Biochemist: The target is the Nif11-like leader peptide family natural product precursor from Treponema primitia.

Target sequence: MAMHSAIEFIDRIRRDRSFRIAGYSVNTPEQFSAWIKAAGYNFTAGEIDDAFRVILLKAADEEAAEEIKEIRQWYTLQAQGMRS

Starting nanobody: QVQLVESGGGSVQAGGSLRLSCAASGSVSSLAVMGWFRQAPGKEREGVAALVVSTGYTYYANSVKGRFTVSLDNAKNTVYLQMNSLKPEDTALYYCAAIKRTSGGQSDDFGLLYWGQGTQVTVSA

The two are predicted to dock like this:
Amino acid sequence: MAMHSAIEFIDRIRRDRSFRIAGYSVNTPEQFSAWIKAAGYNFTAGEIDDAFRVILLKAADEEAAEEIKEIRQWYTLQAQGMRS
Amino acid sequence: QVQLVESGGGSVQAGGSLRLSCAASGSVSSLAVMGWFRQAPGKEREGVAALVVSTGYTYYANSVKGRFTVSLDNAKNTVYLQMNSLKPEDTALYYCAAIKRTSGGQSDDFGLLYWGQGTQVTVSA
């Protein structure tokens, strides 16, 4: 059970631009999953969905909430879709 | 929709304890996350604690970890915030918040966010 890992991953994406840019470099869902695990994170799809909700609830203002929504959109595209 | 009503705020001396309650009513069967945030005068809002309804997972801000405990009574749809070892820095208006999962759309499926009116907590030195 790695709910805390999902929250830490999202927090890392928010605070570490180099880490976020590295995520843009992966091209397949398999590479994306491997990159997450190599960085030390481990969570299920349900856990990451709930982690986004926890962090949205914590958001201090509308700008923070919008950032969290944008990160989730990016995560969903990377986790599900291949980019041609 | 969902209505959230906070109670339990008040004044205590540093080192004291308070327990906040937040009763949820209305369409509560699909609540996904419940929690608390706070705002002190002249400061930005700070998320304090959250609880995932389905799993009981809890998350805390570093500033309150080890001192505050969030819990849920599912039968009453009531979330609690037990605040121990209170410090003057904890003085704030405390808001209950909840995210209700929507049953329909998937494109922005965080759900709907609700909050209460707030309850004042004052901690004197």

Structural biologist: All the structures and binding effects we discuss are computed predictions, not measurements.

Biochemist: Numbering sequentially along each chain, the first trial gives the binder tryptophan in place of both Tyr57 in CDR2 and Phe110 in CDR3. What happens?

Structural biologist: The predicted effect is positive, and this becomes the parent, the design that further substitutions build on. Trp57 keeps the target's Met3 and Ile7 and adds Val54, losing a hydrogen bond to the His4 backbone. Trp110 retains the target's Phe52, Arg53, Leu56, Lys69 and Arg72 but leaves Ile68, and the backbone hydrogen bond to Arg53 passes to binder Lys100. Broader nonpolar coverage may help, though neither ring can be credited alone.

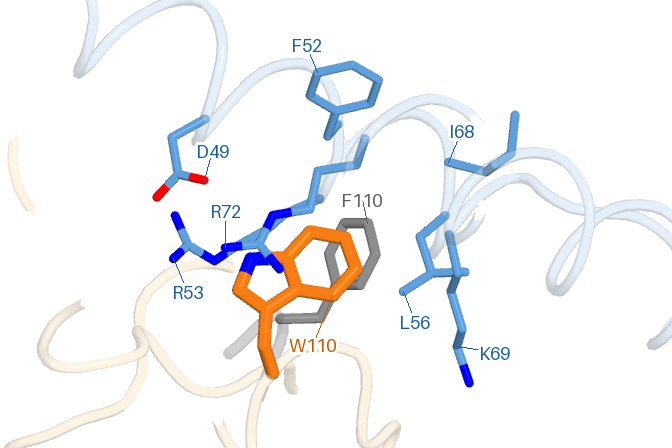
Tryptophan in place of Phe110 near target Phe52, Arg53 and Leu56, with the old side chain gray, the new one orange and target residues blue. Dashes in these pictures mark polar contacts in a single prediction; only those that persist from model to model count as bonds in the text.

Biochemist: What about tryptophan in place of Gly35 in CDR1, with tyrosine in place of Ala50 in CDR2?

Structural biologist: That is a far poorer predicted binder. Both small residues lie against the target's Leu57, the glycine only lightly. The variant has no reliable bound structure, but I infer that two aromatic rings overcrowd this spot.

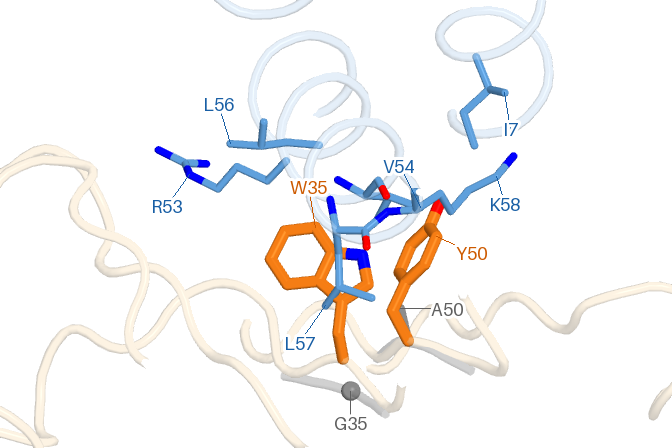
Tryptophan in place of Gly35 and tyrosine in place of Ala50, overlaid on the parent's pose near target Val54 and Leu57.

Biochemist: And tyrosine in place of Trp57, lysine in place of Thr58 and phenylalanine in place of Trp110?

Structural biologist: The combination is computed to be unfavorable. Position 57 loses the target's Val54, and binder Lys100 loses its bond to target Arg53, although binder Tyr59 regains a hydrogen bond to target Lys58. Neither residue at 58 steadily touches the target, so the smaller rings are the likelier cause.

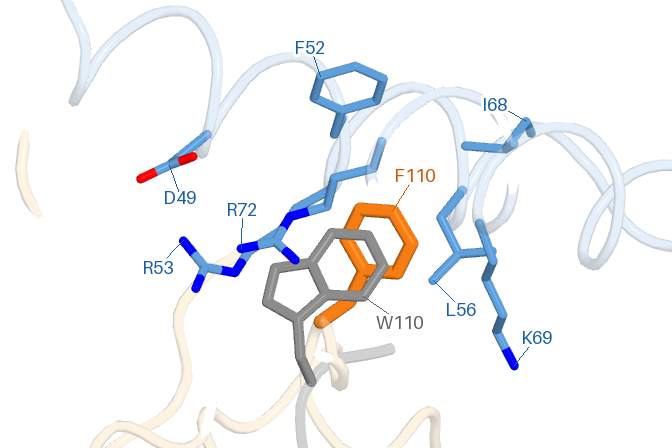
Phenylalanine in place of Trp110, with target Phe52, Arg53, Leu56 and Ile68.

Biochemist: What does tyrosine in place of Gln106 do in CDR3?

Structural biologist: The predicted effect is about neutral, so the parent stays. Glutamine has no lasting contact, and tyrosine only grazes the target's Gln73, probably burying too little surface to matter.

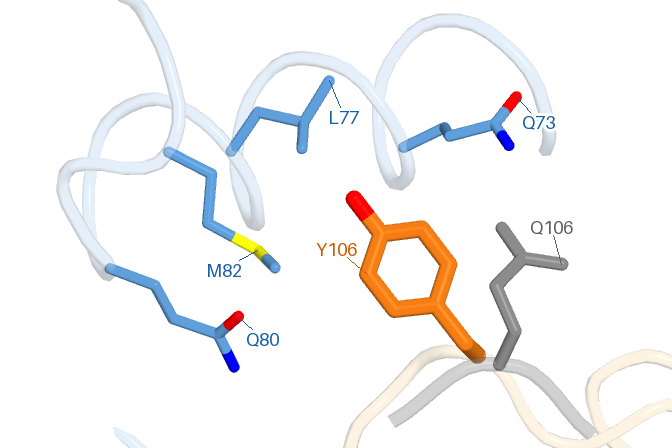
Tyrosine in place of Gln106, with target Gln73 and Leu77.

Biochemist: Next is serine in place of Val52 in CDR2, with phenylalanine in place of Gly111 in CDR3.

Structural biologist: By the model, this variant is much less likely to bind. In the parent, Val52 rests against the target's Asp50, while Gly111 skims its Leu56 and Lys69. The variant cannot be placed with confidence, and either lost packing or added bulk could be responsible.

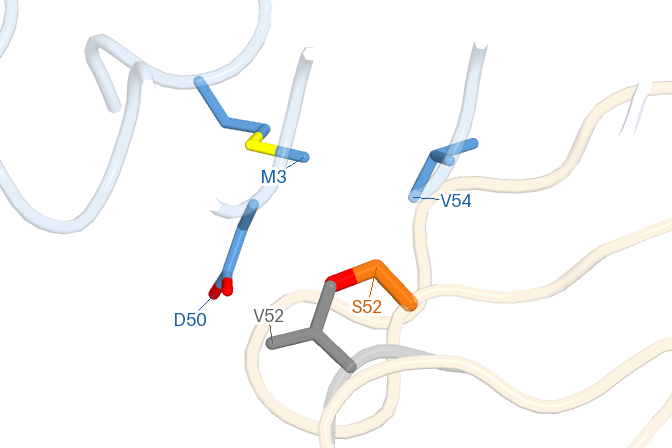
Serine in place of Val52, with target Met3, Asp50 and Val54.

Biochemist: How does aspartate in place of Ile99 fare?

Structural biologist: It is expected to reduce affinity greatly, and no dependable complex emerges. This CDR3 isoleucine lies across the target's Arg53, Leu56 and Leu57. Aspartate might seem a partner for the arginine, but burying a charge beside two leucines probably costs more than that pairing could return.

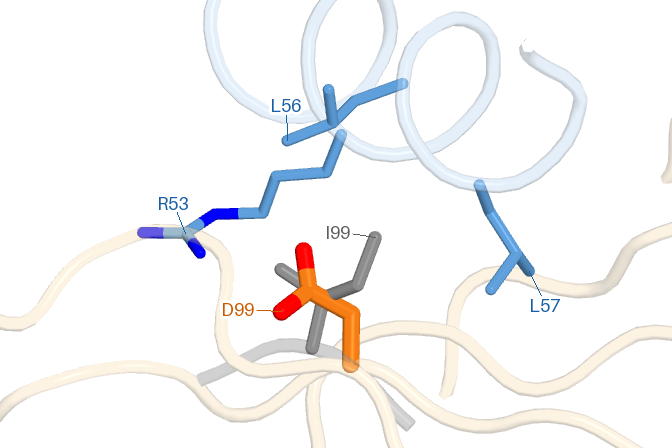
Aspartate in place of Ile99, with target Arg53, Leu56 and Leu57.

Biochemist: And isoleucine in place of Trp57?

Structural biologist: The predicted effect is strongly negative, leaving the binding arrangement uncertain. Tryptophan spans the target's Met3, Ile7 and Val54. Isoleucine is also nonpolar, so the position seems to need the reach and flat face of a ring.

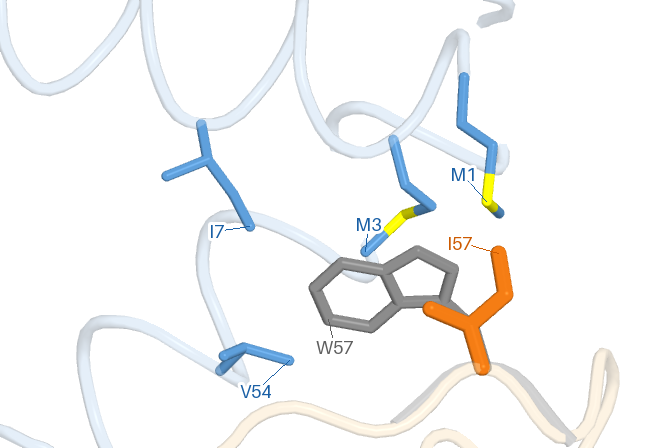
Isoleucine in place of Trp57, overlaid on the parent's pose near target Met3, Ile7 and Val54.

Biochemist: What about serine in place of Val52 on its own?

Structural biologist: It is computed to be highly unfavorable, again without a trustworthy structure. Valine's packing against the target's Asp50 apparently matters more than any hydrogen bond a smaller serine might offer. This substitution suffices to explain the earlier pair, which leaves phenylalanine at binder position 111 unjudged.

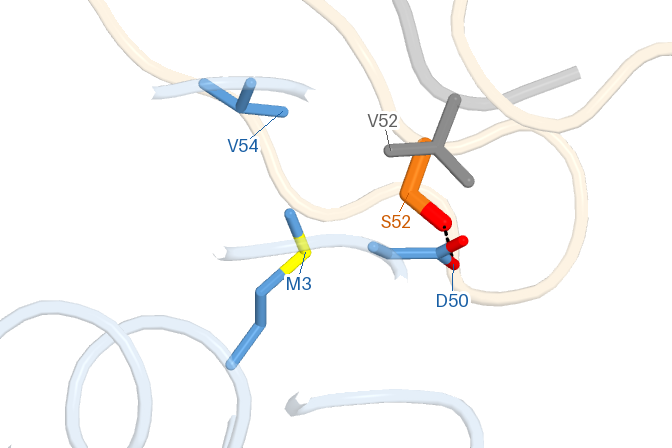
Serine in place of Val52, near target Asp50 and Val54.

Biochemist: In CDR3, what comes of methionine in place of Leu113?

Structural biologist: That gives a better predicted binder and a new parent. Leucine makes no steady contact, whereas methionine just reaches the target's Leu56 and Leu57. Its longer, flexible chain may suit that nonpolar patch, although so light a touch explains the gain only partly.

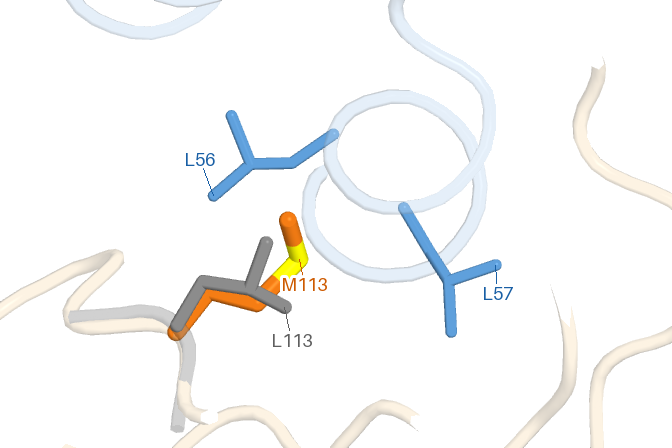
Methionine in place of Leu113, with target Leu56 and Leu57.

Biochemist: And isoleucine in place of Val33 in CDR1?

Structural biologist: The model makes binding much less likely and finds no convincing placement. Valine sits against the target's helical Arg53 and Val54. Isoleucine adds just one carbon, which suggests a fit with little room to spare.

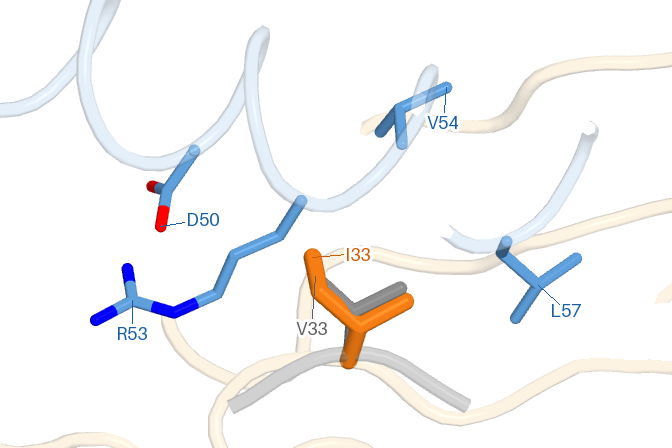
Isoleucine in place of Val33, with target Arg53, Val54 and Leu57.

Biochemist: How about glutamate in place of Gly35 and alanine in place of Gly111?

Structural biologist: Together they are expected to reduce affinity sharply. The glycines lightly touch the target, Gly35 at its Leu57 and Gly111 at its Leu56 and Lys69. I suspect the charge beside Leu57, but the new contacts are unresolved and this trial cannot separate the substitutions.

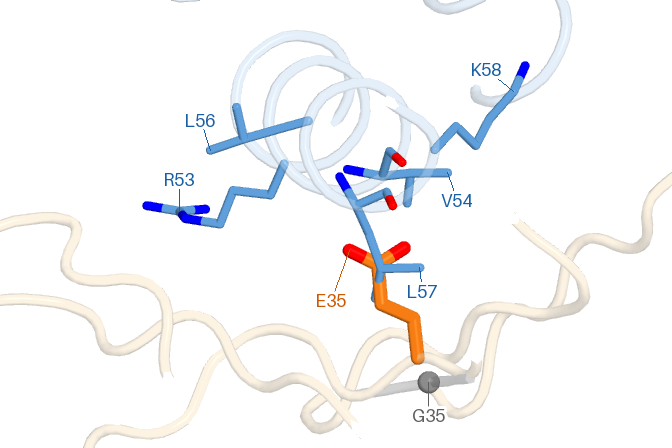
Glutamate in place of Gly35, overlaid on the parent's pose near target Leu56 and Leu57.

Biochemist: And arginine in place of Gly35, alone?

Structural biologist: The predicted effect is severely negative, with no reliable complex. Variants with aromatic, acidic and basic residues here all fare badly, though only arginine is tried alone. The simplest inference is a lack of space beside the target's Leu57.

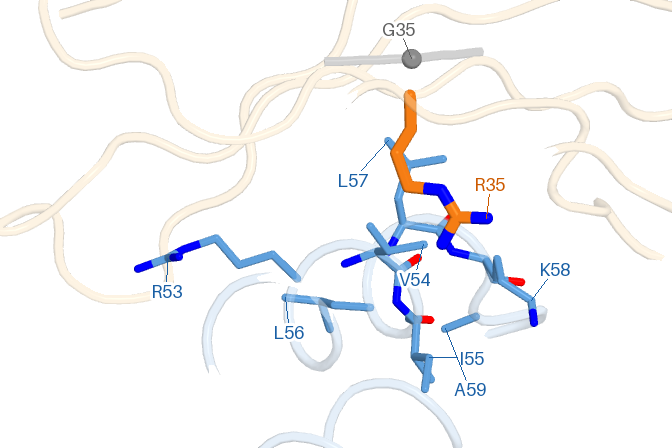
Arginine in place of Gly35, overlaid on the parent's pose near target Val54, Leu57 and Lys58.

Biochemist: The next trial changes CDR3 with proline in place of Lys100, isoleucine in place of Asp108 and leucine in place of Gly111.

Structural biologist: This is computed to be favorable, and all three enter the parent. Where glycine only brushed the target, Leu111 packs against its Leu56, Lys69 and Arg72, all of which offer hydrocarbon surface. Pro100 preserves the backbone hydrogen bond to target Arg53, and position 108 still has no stable contact. Binder Met113 settles onto target Leu57 as binder Ile99 leaves it, and Trp110 loses target Lys69. The leucine is a plausible contributor, and proline may stiffen the loop, but neither effect is isolated.

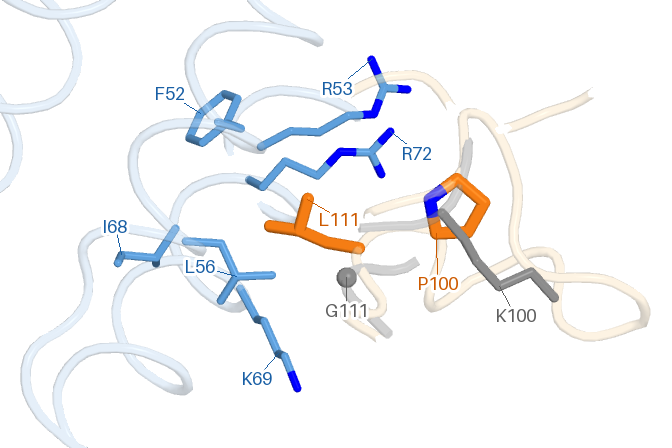
Leucine in place of Gly111 and proline in place of Lys100, with target Arg53, Leu56, Lys69 and Arg72.

Biochemist: What about lysine in place of Tyr59 in CDR2?

Structural biologist: It is a much poorer predicted binder, with no well-defined position on the target. The tyrosine lies against the target's Val54 and Lys58. Lysine removes that ring and presumably brings like charges together.

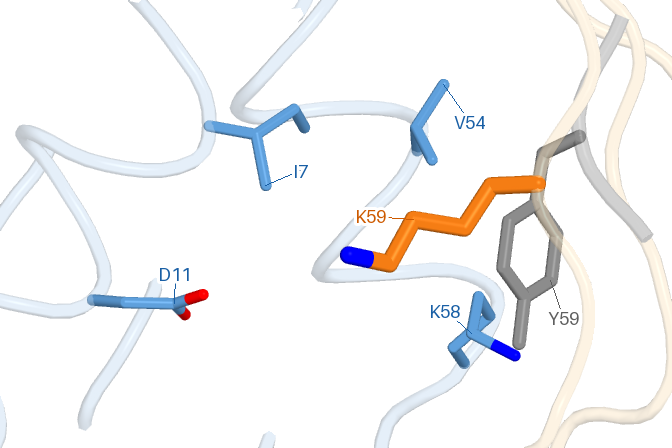
Lysine in place of Tyr59, with target Val54 and Lys58.

Biochemist: And glutamate in place of Val52, with arginine in place of both Tyr59 and Met113?

Structural biologist: That set is computed to be very unfavorable and yields no credible structure. The parent's residues meet the target's Asp50, its Val54 and Lys58, and its Leu57, respectively. The substitutions would put acid beside acid, base beside base and charge against leucine, any of which could be to blame.

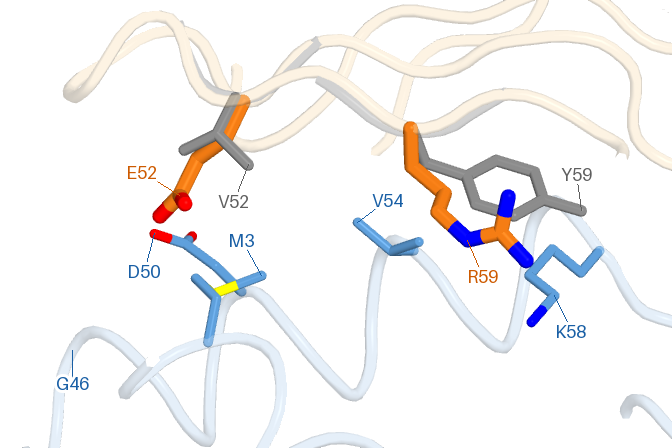
Arginine in place of Tyr59 and glutamate in place of Val52, overlaid on the parent's pose near target Asp50, Val54 and Lys58.

Biochemist: What happens with tyrosine in place of Trp57 and phenylalanine in place of Leu111?

Structural biologist: They are expected to reduce affinity substantially. Tyr57 holds the target's Met3 and Ile7 but loses Val54, while Phe111 meets the same residues as leucine. In the binder's framework, Glu44 leaves target Ala60 and Arg45 loses its salt bridge to target Glu62. Binder Tyr59 recovers its hydrogen bond to target Lys58, and Ile99 its contact with target Leu57, apparently without compensating. The binder may shift as a whole, but neither substitution can be singled out.

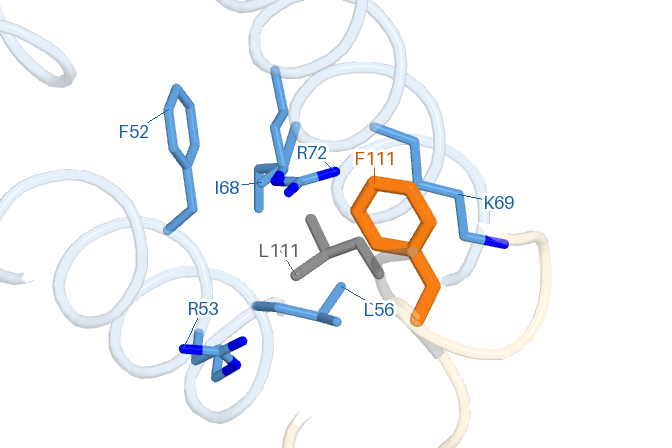
Phenylalanine in place of Leu111, with target Leu56, Lys69 and Arg72.

Biochemist: And phenylalanine in place of Trp110, with threonine in place of Leu112?

Structural biologist: The model finds this more likely to bind, and both are kept. In this parent, Trp110 touches only the target's Arg72, and Phe110 has no persistent contact. Thr112 grazes target Leu56, which Leu112 did not steadily reach, and binder Met113 now packs there too. Binder Leu111 seems to have taken over the ring's former site, perhaps making tryptophan unnecessary, though the gain belongs to the pair.

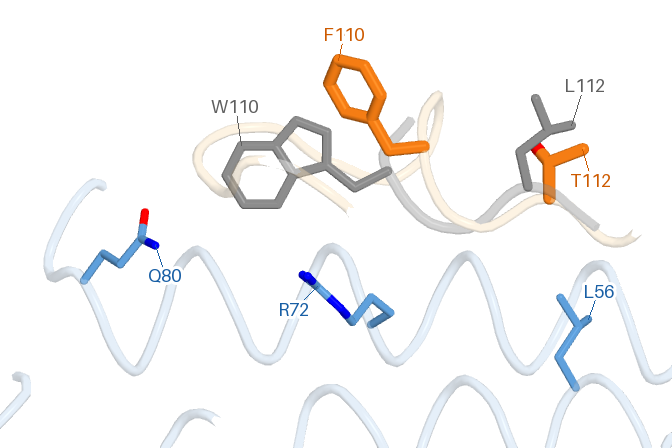
Phenylalanine in place of Trp110 and threonine in place of Leu112, with target Leu56, Arg72 and Gln80.

Biochemist: Which design comes out best overall?

Structural biologist: That one, a far better predicted binder than the start, with a confidently modelled interface. It carries Trp57, Pro100, Ile108, Leu111, Thr112 and Met113, with the original Phe110 restored.

Its sequence: QVQLVESGGGSVQAGGSLRLSCAASGSVSSLAVMGWFRQAPGKEREGVAALVVSTGWTYYANSVKGRFTVSLDNAKNTVYLQMNSLKPEDTALYYCAAIPRTSGGQSIDFLTMYWGQGTQVTVSA

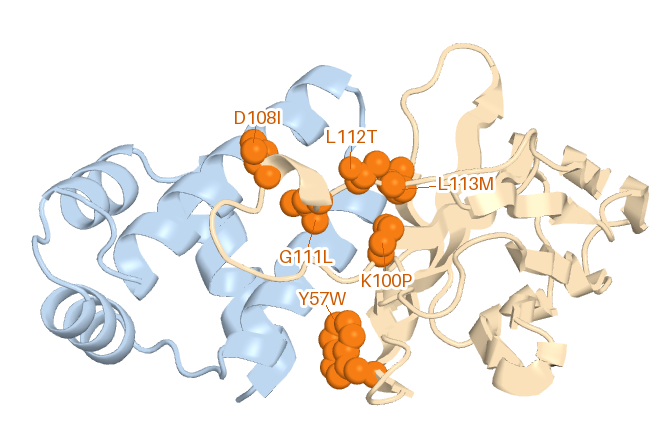
The final complex, with the target pale blue, the binder pale orange and side chains that differ from the start as orange spheres.

Biochemist: So what does this target want from a binder?

Structural biologist: The predictions favor closely fitted nonpolar side chains along the target's helix from Asp50 to Lys58. In CDR2, they favor tryptophan at 57 to bridge the target's Met3, Ile7 and Val54, tyrosine at 59 against its Val54 and Lys58, and valine at 52 against its Asp50. In CDR3, Ile99 and Met113 cover the target's Leu56 and Leu57, while Leu111 meets its Phe52, Arg53, Leu56, Lys69 and Arg72. With that leucine present, position 110 no longer appears to need tryptophan. At the framework edge, Arg45 supplies a salt bridge to target Glu62.

The predictions also favor keeping the binder's Val33, Gly35 and probably Ala50 no larger than they are. They argue against serine at 52, isoleucine at 57 and charges at 35, 59 or 99. Even where the target presents a charged residue, the modelled preference is often for a side chain that packs against it.